# Editing a minibinder against Pedobacter SlyB

The target is the SlyB protein from Pedobacter, or possibly one domain of it. The site is a largely helical surface where alanines and serines lie among charged side chains, with a short loop at one end. The binder is a helical miniprotein of 72 residues.

Target sequence: MIKRIAFITGASVLLAACSPKTTNPDILKLEKQEQVLSLTSKVNSLKLDLEKELVKIQELSKQVETVNEDVSKSSKEAKSISDDLSNNPGDTKLSSKADRAAKAAARDAKKARKLNDALNKSNKKVESLQKEIEKTQQELNTLDQKVDFVPTQEAK

Starting binder: SLREMLRIIKQVIDRLEEAIESLKKSPGGDSPEGQELIAQIYEILAELYLIFAEVAKEEAAEQRRRRRRRRR

All structures and binding effects here are a prediction model's presumably sensible estimates, not measurements. Each mutant is made from the current lead, the best design so far, and compared with it. Edited residues always belong to the binder.

## Tyrosine 49 to phenylalanine

Q: Tyr49, on the binder's second helix, rests against target Ala78, Lys79 and Ala102. What happens when it becomes phenylalanine, shedding its hydroxyl?

A: The mutant comes out ahead in the prediction and becomes the current lead. Phe49 keeps those neighbors and adds target Ser75, while binder Ile13 picks up target Lys79. A wholly nonpolar ring probably suits this patch of methyl groups and lysine carbons.

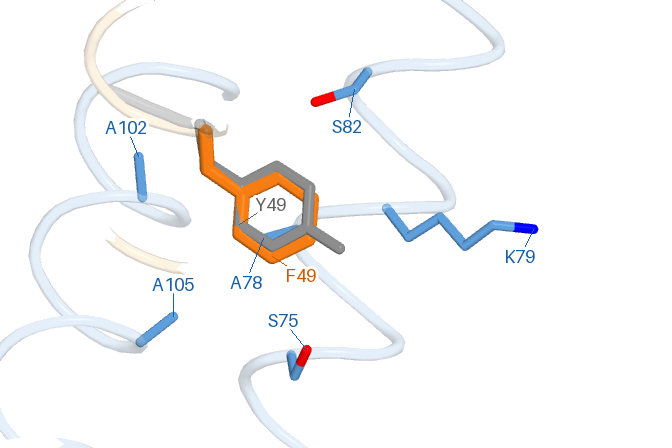
Tyrosine 49 to phenylalanine near target Ser75, Ala78, Lys79 and Ala102, with the old side chain gray, the new one orange and target residues blue. The close-ups each come from a single predicted structure, whose polar contacts are dashed; only those that persist from model to model count as bonds in the text.

## Phenylalanine 49 to glutamine

Q: Phe49 covers target Ser75, Ala78, Lys79 and Ala102. How does a flexible, polar glutamine compare?

A: Computed binding goes down, so Phe49 stays. Gln49 only grazes these residues, and binder Ile13 loses its contact with target Lys79. The slender amide seems a poor substitute for a broad nonpolar surface.

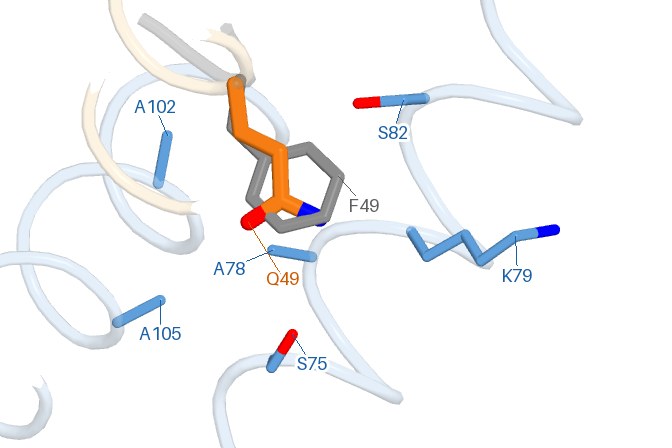
Phenylalanine 49 to glutamine near target Ser75, Ala78, Lys79 and Ala102.

## Alanine 39 to arginine

Q: Ala39, earlier on the second helix, touches target Arg113. What does a long, positive arginine do here?

A: Predicted affinity rises, and the edit is carried forward. Arg39 lies against target Ala112 and Asn116 and hydrogen bonds to the latter. Its reach apparently outweighs both the nearby like charge of target Arg113 and the loss of hydrogen bonds from binder Gln35 and Glu36.

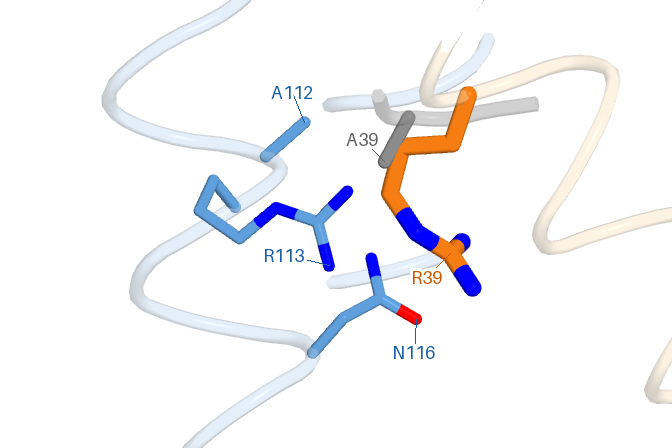
Alanine 39 to arginine near target Ala112, Arg113 and Asn116.

## Phenylalanine 49 to leucine

Q: Phe49 still spans target Ser75, Ala78, Lys79 and Ala102. How does leucine, nonpolar but not aromatic, fare?

A: The modelled interaction gets much weaker, and the edit is dropped. Leu49 holds on to target Ala78 alone, and a salt bridge gained between binder Glu17 and target Lys79 does not compensate. The patch seems to need a ring's breadth as well as hydrophobicity.

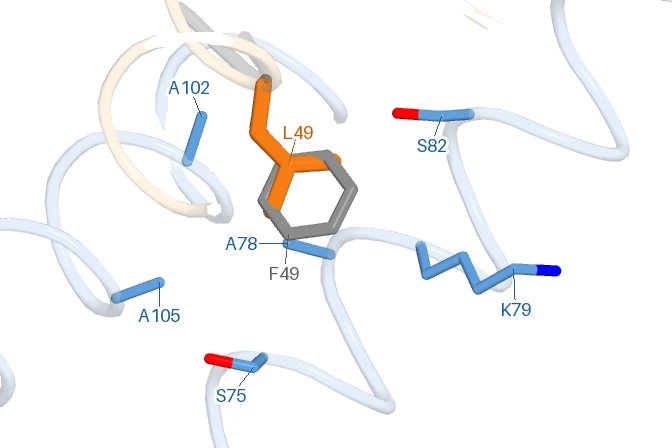
Phenylalanine 49 to leucine near target Ser75, Ala78, Lys79 and Ala102.

## Lysine 57 to phenylalanine

Q: Lys57, farther along the second helix, just brushes target Ser95. What if it becomes phenylalanine?

A: The mutant falls far behind in the prediction, so lysine remains. Phe57 makes the same faint contact, leaving the size of the drop unexplained.

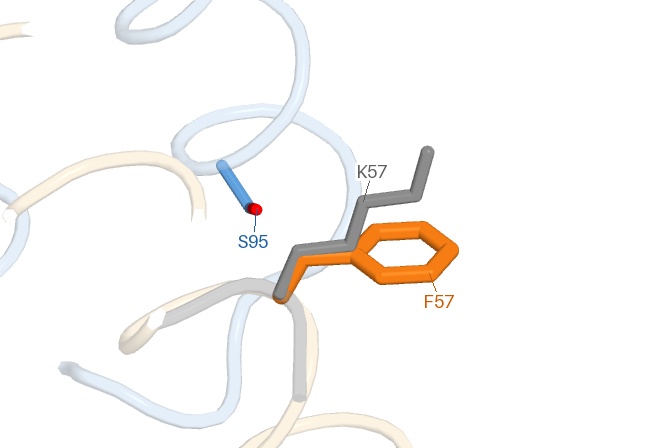
Lysine 57 to phenylalanine near target Ser95.

## Alanine 53 to threonine

Q: Ala53 sits against target Ala98 and Asp99. What is the effect of a somewhat larger threonine?

A: Computed binding is about level, and the current lead keeps alanine. Thr53 has the same partners, suggesting room for a little extra bulk. Target Asp99 gains a salt bridge with binder Lys57 but also the negative neighbor Glu54 on the binder, effects that may cancel.

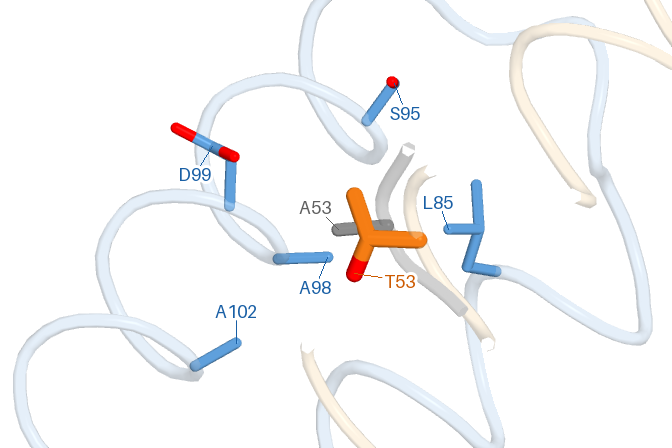
Alanine 53 to threonine near target Ala98 and Asp99.

## Glutamate 43 to asparagine

Q: Glu43 lies along target Arg113 and forms a salt bridge with it. What follows from a shorter, neutral asparagine?

A: Predicted affinity falls steeply, and Glu43 is retained. Asn43 only skims target Ala109 and Arg113. Losing the charge pair is the likely cause, perhaps made costlier by the positive binder Arg39 nearby.

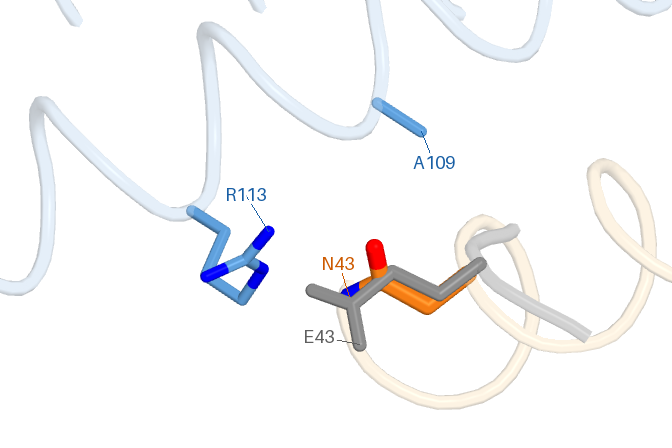
Glutamate 43 to asparagine near target Ala109 and Arg113.

## Leucine 50 to lysine

Q: Leu50 nestles against target Ala102 and Lys103. How does lysine behave in its place?

A: This edit is predicted to impair binding severely and is discarded. Lys50 keeps only a slight touch on target Ala102. A positive charge is probably unwelcome beside target Lys103, whose carbon chain leucine can cover without repulsion.

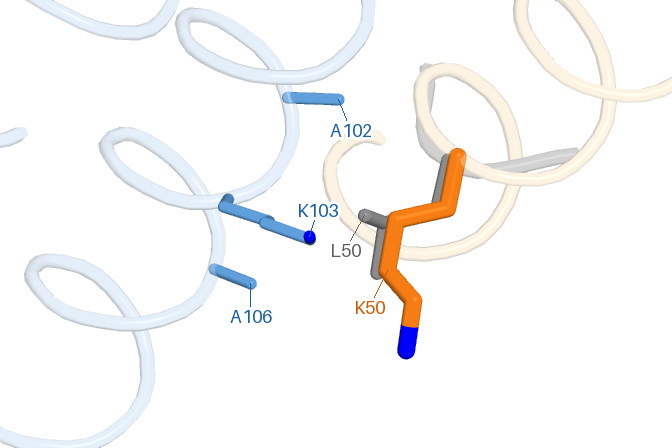
Leucine 50 to lysine near target Ala102, Lys103 and Ala106.

## Tyrosine 42 to leucine

Q: Tyr42 stretches over target Val71, Ser72 and Ser75. What does a switch to leucine bring?

A: Computed binding goes down sharply, so tyrosine stays. Leu42 reaches only target Val71, and binder Phe52 loses target Ser86, although binder Lys57 gains a salt bridge to target Asp99. As at position 49, leucine seems too compact to replace a ring.

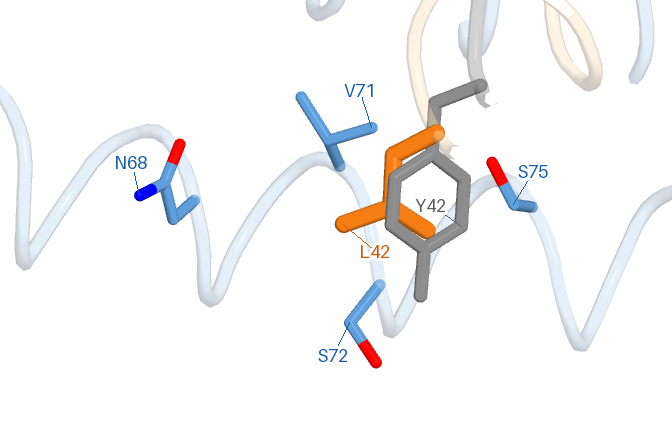
Tyrosine 42 to leucine near target Val71, Ser72 and Ser75.

## Leucine 6 to asparagine

Q: Leu6, on the first helix, makes glancing contact with Pro89 in the target's loop. What happens with a polar asparagine?

A: The mutant comes out far behind in the prediction and is set aside. The model cannot place it reliably, so its contacts are unknown. Asparagine favors helices less than leucine does and might unsettle the binder itself, but that is conjecture.

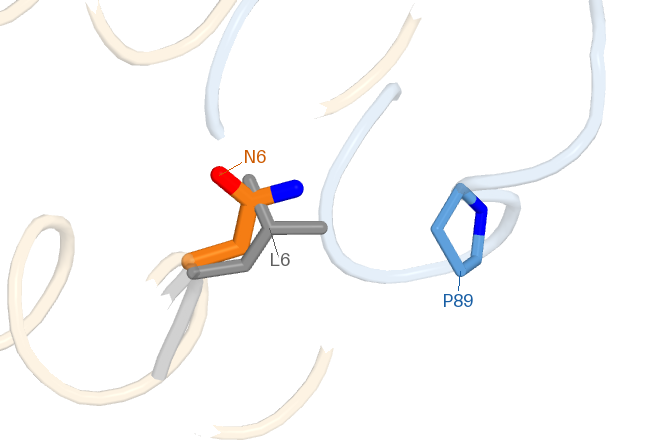
Leucine 6 to asparagine, overlaid on the earlier design's pose, near target Pro89.

## Phenylalanine 49 to tyrosine and alanine 60 to tyrosine

Q: Phe49 contacts target Ser75, Ala78, Lys79 and Ala102, while Ala60 meets Gly90 in the target's loop. What if both become tyrosine?

A: Predicted affinity drops a long way, and neither edit is kept. No dependable binding arrangement emerges. Tyr49 was accommodated in the starting design, so crowding of the loop by Tyr60 is plausible, but that edit is not tested alone.

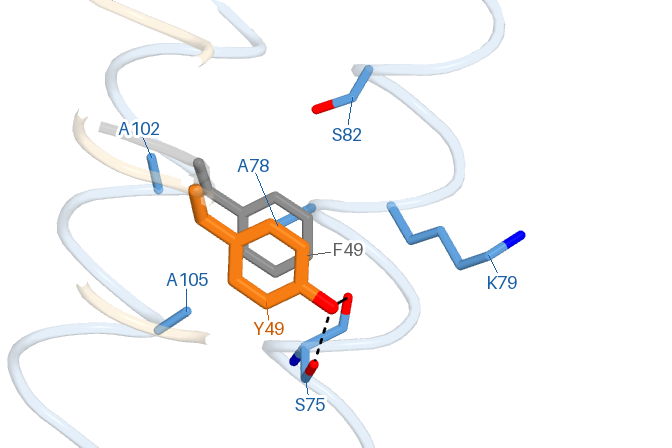
Phenylalanine 49 to tyrosine near target Ser75, Ala78, Lys79 and Ala102.

## Arginine 39 to glutamine and glutamate 43 to serine

Q: Arg39 touches target Ala112 and hydrogen bonds to target Asn116, and Glu43 pairs with target Arg113. How do neutral glutamine and serine, respectively, compare?

A: The modelled interaction gets weaker, and both charged residues remain. Gln39 leans on target Asn116 and hydrogen bonds to target Asn68, while Ser43 hardly reaches target Ala109 or Arg113. The missing salt bridge fits the result with Asn43, though these two edits cannot be separated.

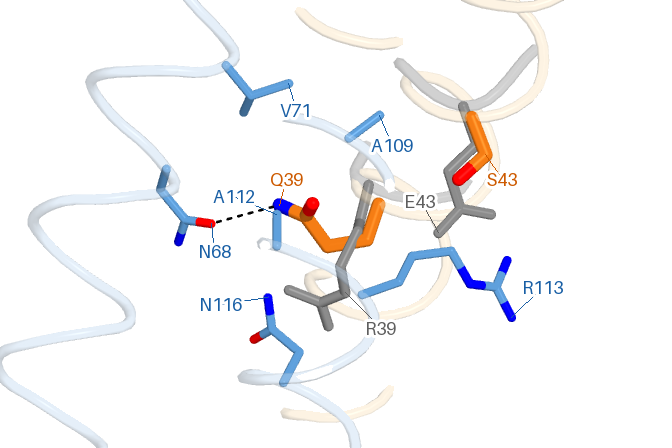
Arginine 39 to glutamine and glutamate 43 to serine near target Asn68, Ala109, Arg113 and Asn116.

## Leucine 6 to methionine and glutamate 17 to serine

Q: On the first helix, Leu6 grazes target Pro89 and Glu17 rests against target Lys79. What comes of methionine at 6 together with serine at 17?

A: The pair is predicted to improve binding, and this mutant becomes the current lead. Met6 settles onto target Pro89, and Ser17 still contacts target Lys79. Binder Arg3, Lys10 and Lys57 gain contacts with target Pro89, Ser82 and Asp99, respectively. Methionine's longer nonpolar chain may suit the proline ring, but neither edit can be credited alone.

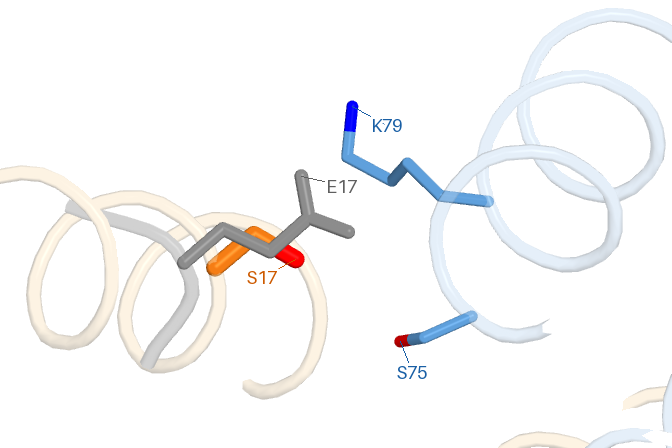
Glutamate 17 to serine near target Ser75 and Lys79.

## Lysine 24 to alanine and glutamate 62 to tyrosine

Q: Lys24, on the first helix, hydrogen bonds to target Ser72, while Glu62, on the second, has no consistent partner on the target. What do alanine at 24 and tyrosine at 62 do?

A: Predicted affinity hardly moves, and the current lead stands. Neither new residue makes lasting contact with the target. The lost hydrogen bond probably matters little, unless the other edit offsets it.

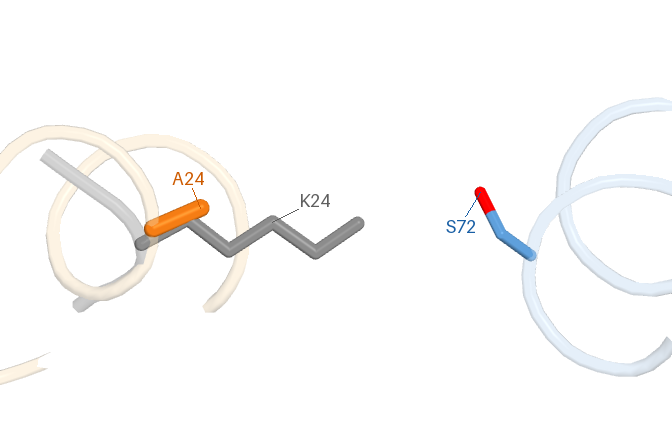
Lysine 24 to alanine near target Ser72.

## Isoleucine 13 to phenylalanine

Q: Ile13, on the first helix, now lightly touches target Lys79. How does a larger phenylalanine fare?

A: Computed binding goes down heavily, so Ile13 stays. Phe13 does press against target Lys79, but the binder shifts position. Its Arg3 and Lys10 lose target Pro89 and Ser82, and its Glu36 loses a salt bridge to target Arg113. The ring seems to win a local contact at the expense of the overall fit.

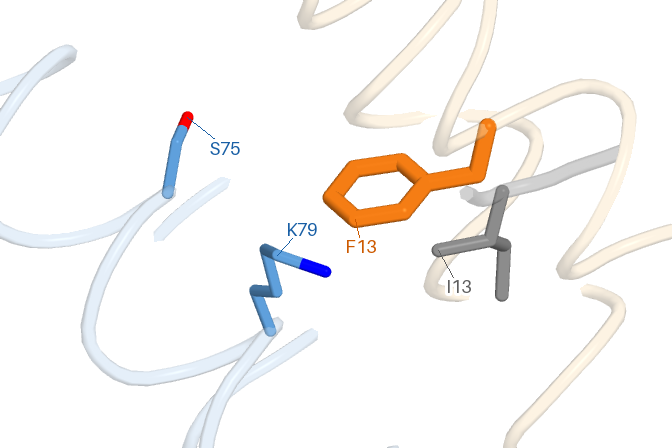
Isoleucine 13 to phenylalanine near target Ser75 and Lys79.

## Lysine 57 to phenylalanine, with Met6 and Ser17 present

Q: In the current lead, Lys57 lies against target Asp99 and forms a salt bridge with it. What does phenylalanine do in this setting?

A: The mutant comes out behind in the prediction, and lysine is kept. Phe57 rests on target Ser95 instead. Losing the salt bridge may contribute, but this edit also hurt when the lead had no such bridge, so the ring may simply be ill suited to this polar spot.

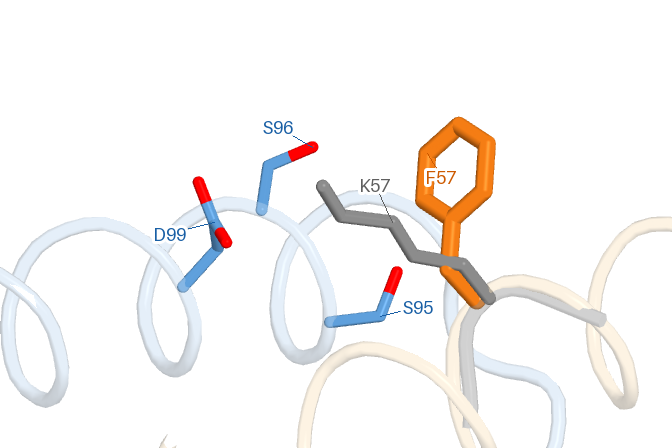
Lysine 57 to phenylalanine near target Ser95, Ser96 and Asp99.

## The resulting design

The best design carries four edits: tyrosine 49 to phenylalanine, alanine 39 to arginine, leucine 6 to methionine and glutamate 17 to serine. It comes out far ahead of the start in the prediction, with a confidently modelled interface.

Final binder: SLREMMRIIKQVIDRLSEAIESLKKSPGGDSPEGQELIRQIYEILAELFLIFAEVAKEEAAEQRRRRRRRRR

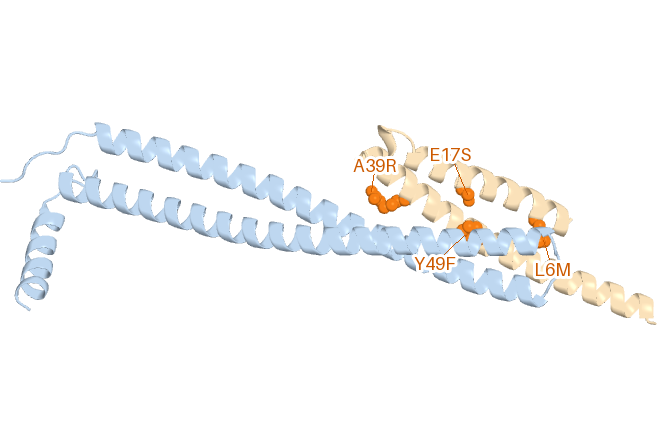
The whole final complex, with the target pale blue, the binder pale orange and side chains that differ from the start as orange spheres.

## What this target wants

The predictions favor broad nonpolar side chains along the binder's second helix: Phe49 over target Ala78, Lys79 and Ala102, Tyr42 over target Val71 and Ser75, and Leu50 against target Ala102 and Lys103. Position 53 accepts alanine or threonine.

Around this core, they favor long polar side chains: binder Glu43 paired with target Arg113, Arg39 reaching target Asn116, and Lys57 near target Asp99. On the first helix, Met6 by target Pro89 and Ser17 by target Lys79 are favored as a pair. Binder Lys10 and Asp14 also form modelled salt bridges with target Asp83 and Lys79, and binder Phe52 covers target Leu85, though none of these is tested by an edit.

The predictions argue against leucine at binder position 42 or 49, glutamine at 49, lysine at 50, a short neutral residue at 43, asparagine at 6, and phenylalanine at 13 or 57. Tyrosine at 60 is suspect, though tried only alongside another edit.